The starting design is a nanobody of 112 residues, directed at a DUF4384 domain-containing protein from an unclassified Bradyrhizobium. The target sequence may be just one domain of that protein.

Target: MGSTPTALLDLTGASPSNQAELSVEMLPGRTVTIGSLVSFKVTSKKPGYVVLMDVDAAGRLTQIYPNTASLIRTTRSNGNYVKPGSSLIIPLPTDPYTGVRYVVSPPNGQAMIVGILSASPVQILDLPDIPAEILGKPEMVLAYLSKRTSELRIPDQHDQLREAKWSFDAKPYIIQ

Starting design: EVQLVESGGGLVQAGGSLRLSCVASGITLEDDLLAWYRQPPGNERDWVATIFLDLTGYADSVKGRFTVSRDNAKNTLYLQMNSLEPEDTATYYCWDNDYDIWGQGTLVTVSS

Residues are numbered sequentially along each chain, with no antibody scheme applied. All structures and binding effects here are model predictions, and experiments could show something different.

The binder sits across a target loop and a neighbouring helix. Its framework residue Y37 hydrogen-bonds to target E133 in the loop, where binder W47 and W95 also pack. From CDR1, L33 rests on target P131, I134 and Y144, and D31 on K147. From CDR2, T50 and L55 meet target M140, while F52 covers A143, Y144 and K147 on the helix. From CDR3, N97 touches target P131 and D98 forms a salt bridge with target R148.

Each candidate changes the binder and is compared with the reference, the best design so far.

## Candidate 1

Q: Is predicted binding up, down or flat after N97Y+D98Y?

A: Down, by a lot. The model cannot place this binder with confidence. Before the change, CDR3's N97 touches target P131 and D98 pairs with target R148. Two bulky rings may crowd this spot, but their effects cannot be separated.

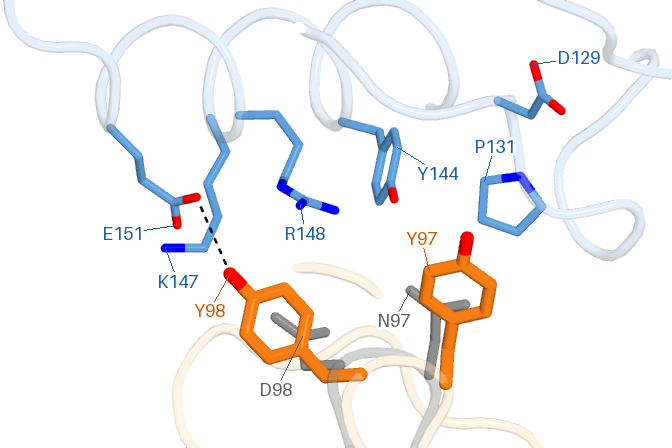
N97Y+D98Y near target P131, Y144, K147 and R148, with old side chains gray, new ones orange and target residues blue. Each close-up shows one of several predicted models, with close polar atoms joined by dashes; only those that persist from model to model count as bonds in the text.

## Candidate 2

Q: Does F52L+N97H retain less predicted affinity than the reference?

A: No, it holds more, and becomes the reference. In CDR2, the smaller leucine keeps target A143 and Y144 but gives up K147. In CDR3, histidine keeps target P131 and adds Y144. Its ring may suit that aromatic neighbour, though either change could account for the gain.

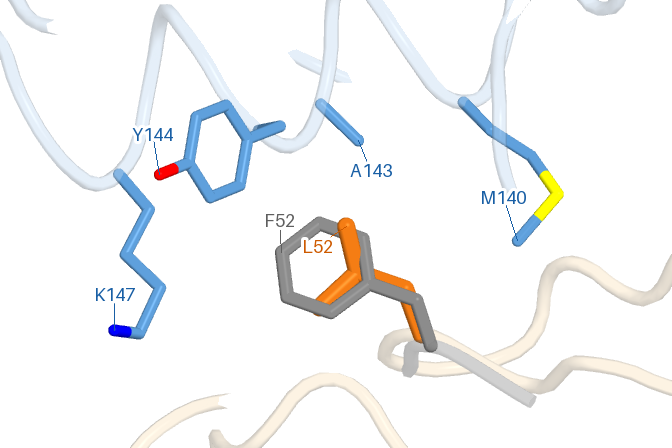
F52L beside target M140, A143, Y144 and K147.

## Candidate 3

Q: Is L33F+Y58D neutral for predicted binding?

A: No, it is detrimental. Phenylalanine adds target Y144 to the P131 and I134 contacts of L33, while CDR2 position 58 only grazes target K137 either way. However, binder W95 loses target E133 and H97 loses P131. The larger ring may be displacing its CDR3 neighbours.

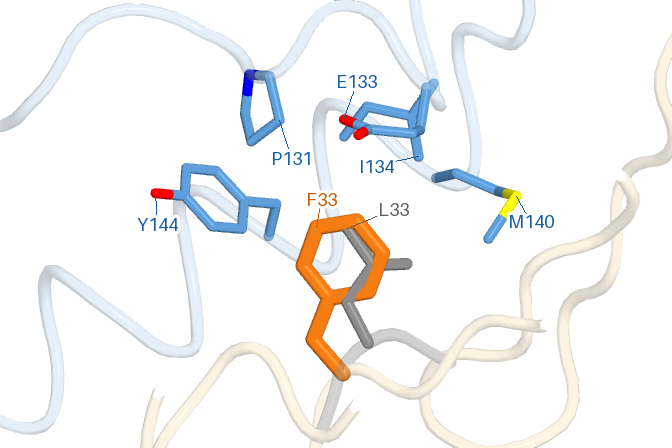
L33F among target P131, E133, I134 and Y144.

## Candidate 4

Q: Is L52W+L55V expected to enhance binding?

A: No, predicted binding drops sharply, and no reliable pose emerges. In the reference, these CDR2 leucines lie along the target helix, L52 on A143 and Y144, and L55 on E139 and M140. Tryptophan may be too large, valine too short, or both.

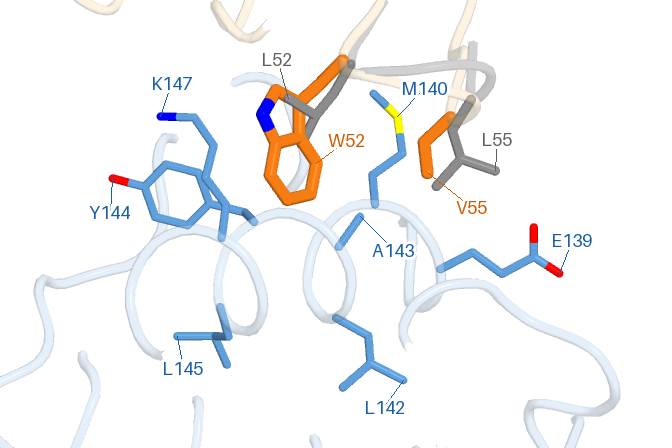
L52W+L55V laid onto the earlier design's pose, near target E139, M140, A143 and Y144.

## Candidate 5

Q: Would D31Y+L33M be a stronger or a weaker binder in the model?

A: Weaker, it seems. Position 31 stays at the fringe of target K147. Methionine at 33 keeps target P131 and I134 and adds E133, so the contacts do not explain the decline.

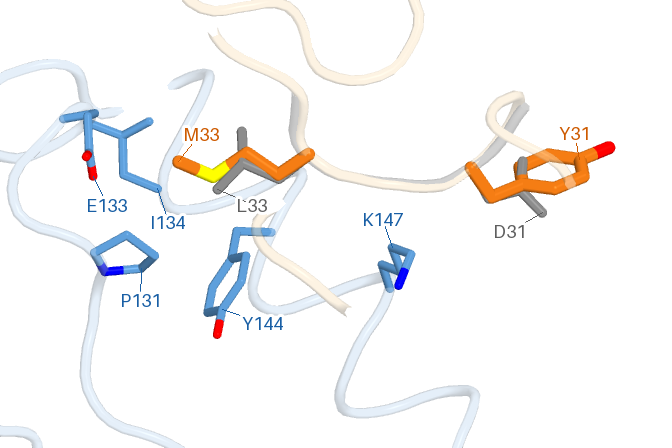
D31Y+L33M near target P131, E133, I134 and K147, with the old binder laid onto the new pose.

## Candidate 6

Q: For L33E+D98Y, which way does predicted binding move?

A: Steeply downward, leaving the binder's placement uncertain. Glutamate brings a charge to where L33 meets the nonpolar target P131 and I134, which is probably costly. Tyrosine also removes the salt bridge from D98, whose partner in this reference is target K147.

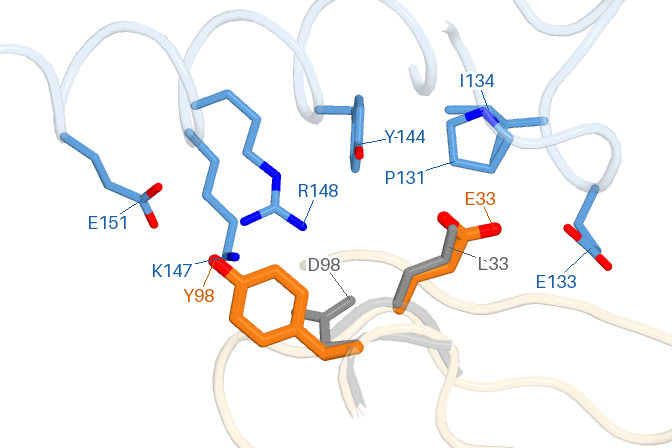
L33E+D98Y laid onto the earlier design's pose, near target P131, I134, K147 and R148.

## Candidate 7

Q: After L52I+L55H, is computed binding up, down or flat?

A: Down. Isoleucine keeps target A143 and Y144 and adds M140, histidine keeps target E139 and M140, and binder D31 now packs against target K147. These contacts offer no clear cause. Leucine's shape or nonpolar character may simply suit the helix better at one or both positions.

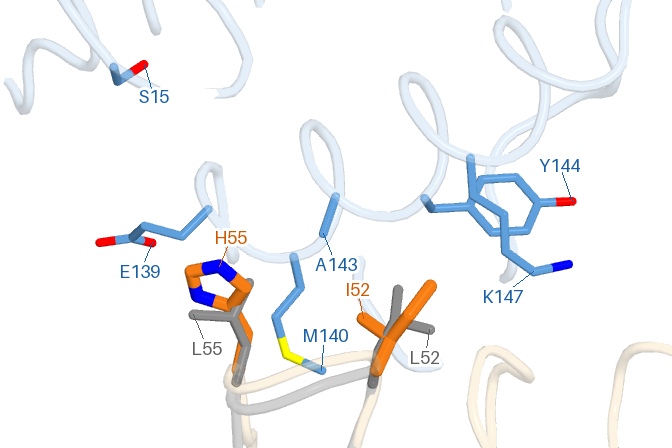
L52I+L55H beside target E139, M140, A143 and Y144.

## Candidate 8

Q: Does D31Q+W95Q keep less predicted affinity than the reference?

A: Yes, it keeps less. Q31 makes closer contact with target K147, and binder D32 gains a salt bridge to that lysine. But Q95 in CDR3 has no lasting contact where tryptophan packs on target E133, and binder D98 ends up near the like-charged target E151. Losing the broad ring plausibly outweighs the gains.

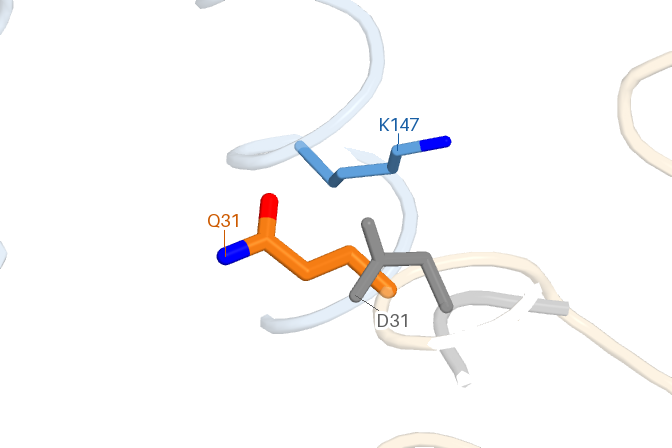
D31Q beside target K147.

## Candidate 9

Q: Is G57N neutral as far as modelled binding goes?

A: No, it is beneficial, and this candidate becomes the reference. Glycine in CDR2 only brushes target K137 and M140. Asparagine packs against both and hydrogen-bonds to the backbone of target E133. Its short amide appears well suited to gripping the loop's exposed main chain.

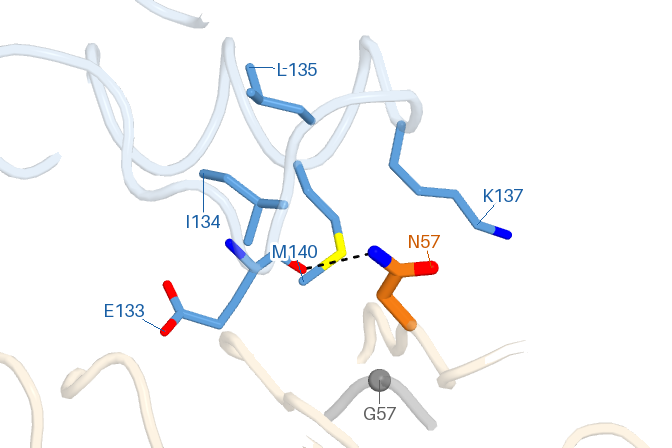
G57N among target E133, L135, K137 and M140.

## Candidate 10

Q: Does T50A+L53F enhance predicted binding?

A: Yes, and both CDR2 changes are carried forward. Alanine packs on target E133, as threonine does in the preceding reference. L53 has no consistent partner, whereas phenylalanine reaches target A143 and K147, although binder L33 loses Y144. A ring against the lysine's hydrocarbon stem may help, but neither change is tested alone.

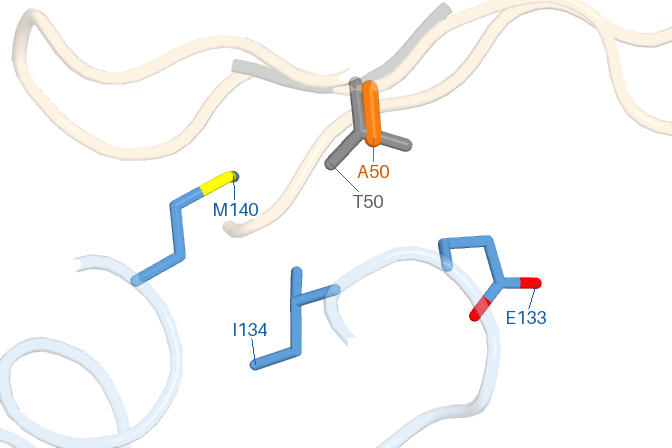
T50A near target E133, I134 and M140.

## Candidate 11

Q: Would I51L+L52F be predicted to bind more strongly or more weakly?

A: Neither; it seems equivalent, so the reference stays. Position 51 in CDR2 hardly meets target M140 with either side chain. F52 regains target K147 while binder F53 loses A143, suggesting that the neighbouring rings trade space on the helix.

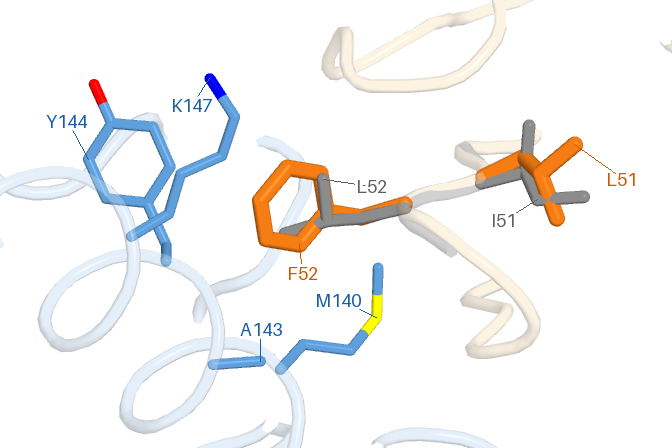
I51L+L52F near target M140, A143, Y144 and K147, with the old binder laid onto the new pose.

## Candidate 12

Q: In which direction does D31G+L52F shift predicted binding?

A: There is no clear shift, and the reference stays. Again F52 picks up target K147 as binder F53 lets go of A143. Position 31 only skims target K147, which may be why its side chain seems dispensable.

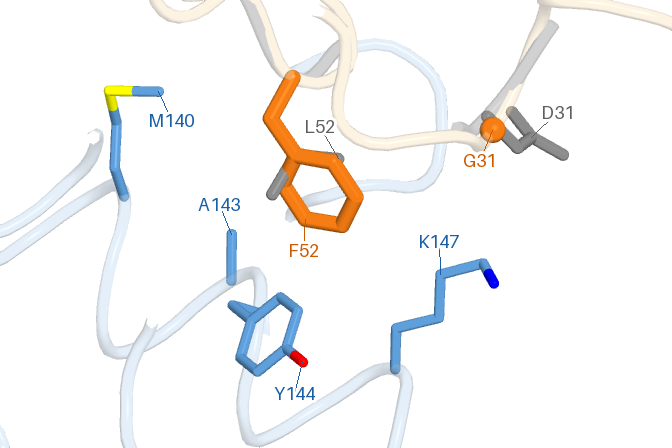
D31G+L52F near target A143, Y144 and K147, with the old binder laid onto the new pose.

## Candidate 13

Q: Predicted binding after H97I: up, down or flat?

A: Flat, so histidine stays. Isoleucine keeps target P131 and exchanges Y144 for E133. Binder L33 picks up target Y144, L52 gains K147, and W95 loses E133. The contacts seem to redistribute, and a ring at 97 is not required.

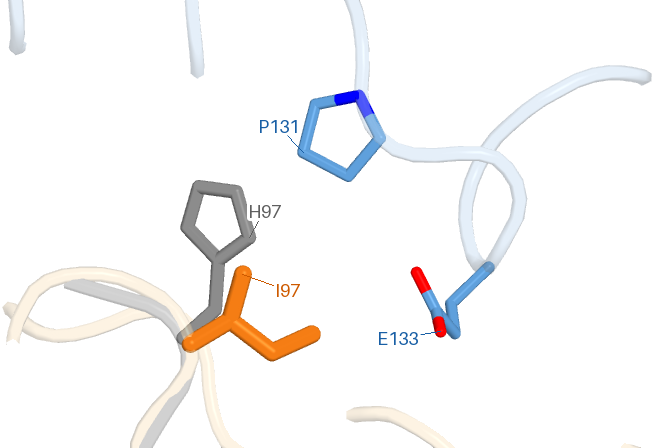
H97I beside target P131 and E133, with the old binder laid onto the new pose.

## Candidate 14

Q: Is T56N+D98N expected to retain less affinity than the reference?

A: No, it retains about the same and is not adopted. In CDR2, T56 grazes target K137 and M140, while N56 makes a backbone hydrogen bond with K137. N98 gives up the salt bridge to target K147. Either the effects cancel or both are small.

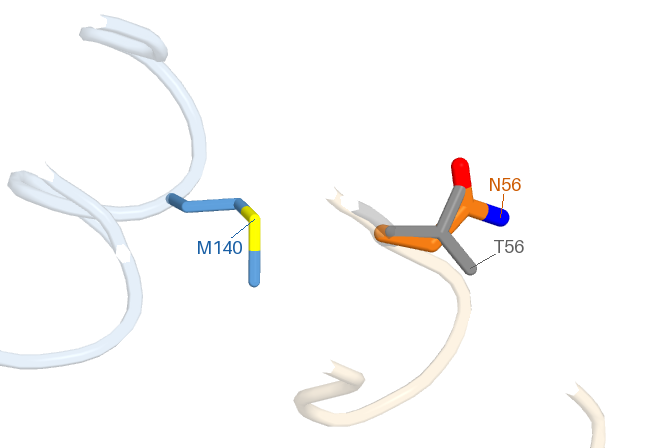
T56N near target M140.

## Candidate 15

Q: Is D31Q+F53R a neutral change in the model?

A: Yes, roughly neutral, and the reference stands. Position 31 remains marginal to target K147. Arginine replaces the packing of F53 on target A143 and K147 with glancing contact at A143 and S146. This cautions against crediting phenylalanine alone for the gain in candidate 10.

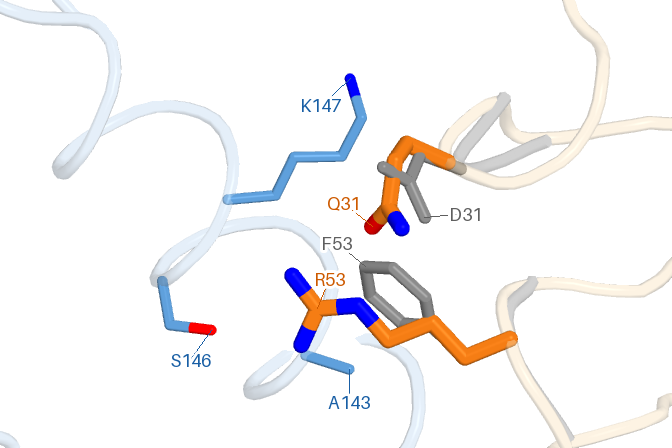
D31Q+F53R near target A143, S146 and K147.

## Candidate 16

Q: Does N57D improve computed binding?

A: No, it reduces it. In the reference, N57 hydrogen-bonds to the backbone of target E133 and L135 and packs on K137 and M140. Aspartate keeps only K137. It is similar in size but lacks the amide's hydrogen donor, so it probably cannot satisfy the loop's backbone carbonyls.

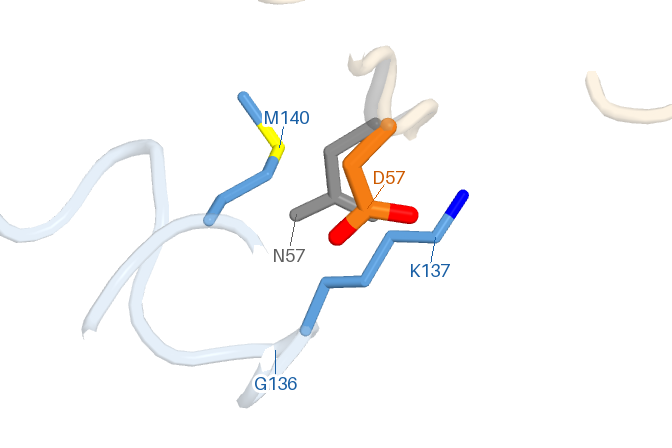
N57D near target G136, K137 and M140, with the old binder laid onto the new pose.

## Candidate 17

Q: Would A35G+H97E make a stronger or a weaker binder, as predicted?

A: Neither, it seems, and the reference is kept. Glycine in CDR1 loses a faint contact with target E133. E97 keeps target P131 and Y144, adding a hydrogen bond to Y144 and a salt bridge to R148, and binder L33 regains Y144. Binder D98 now lies near target E151, and that repulsion may offset the gains.

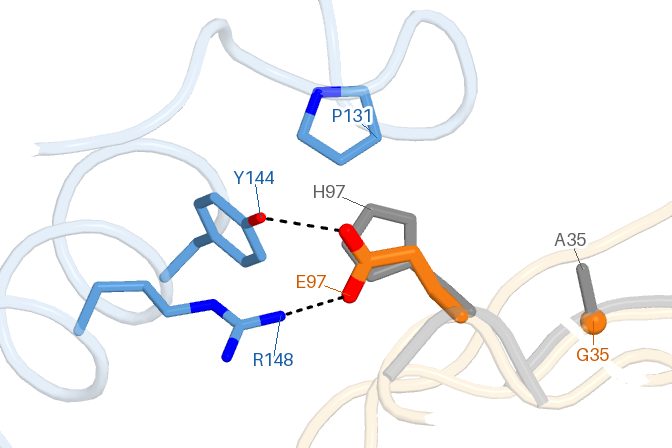
A35G+H97E near target P131, Y144 and R148, with the old binder laid onto the new pose.

## Candidate 18

Q: For L33P, what is the direction of any predicted change in binding?

A: Downward, by a wide margin. Proline abandons target P131 and I134 and meets only Y144, while binder D98 loses its salt bridge to target K147. Proline's short ring probably cannot reach the nonpolar patch, and it may also distort CDR1.

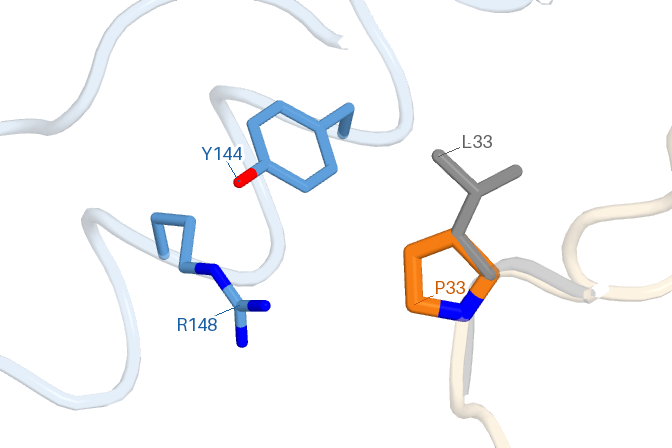
L33P near target Y144 and R148, with the old binder laid onto the new pose.

## What this target wants

The best design is candidate 10, which carries T50A+F52L+L53F+G57N+N97H. It is predicted to bind far better than the starting design, and its interface is modelled with confidence.

Final design: EVQLVESGGGLVQAGGSLRLSCVASGITLEDDLLAWYRQPPGNERDWVAAILFDLTNYADSVKGRFTVSRDNAKNTLYLQMNSLEPEDTATYYCWDHDYDIWGQGTLVTVSS

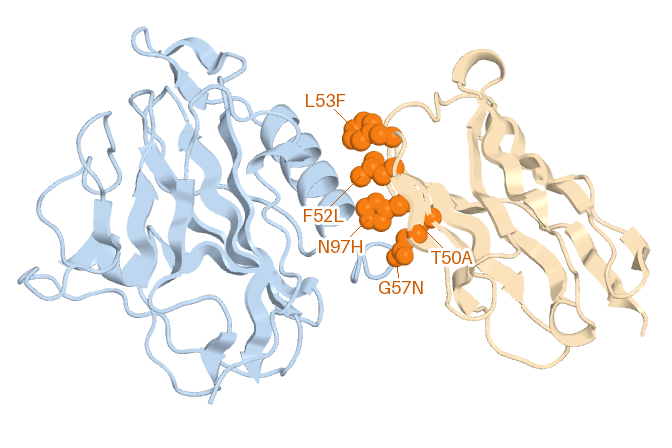
The whole final complex, with the target pale blue, the binder pale orange and side chains that differ from the start as orange spheres.

On the target loop, the predictions favor leucine at binder position 33, against P131 and I134, and asparagine at 57, donating hydrogen bonds to the backbone. Single changes support both. Binder Y37, W47, A50 and W95 surround target E133, though Y37 and W47 are never varied.

Along the target helix, they favor leucine or phenylalanine at binder position 52 and leucine at 55. Binder F53, H97 and D98 extend the contact around target Y144 and K147, but allow more freedom: R53, I97, E97 and N98 all appear in candidates predicted to bind about as well. Position 31 also seems tolerant.

The predictions argue most directly against L33P and N57D. They also disfavor candidates with other replacements at 33, tryptophan or isoleucine at 52, valine or histidine at 55, W95Q or D98Y, although each of these comes paired with another change. Added contacts alone do not reliably improve predicted binding.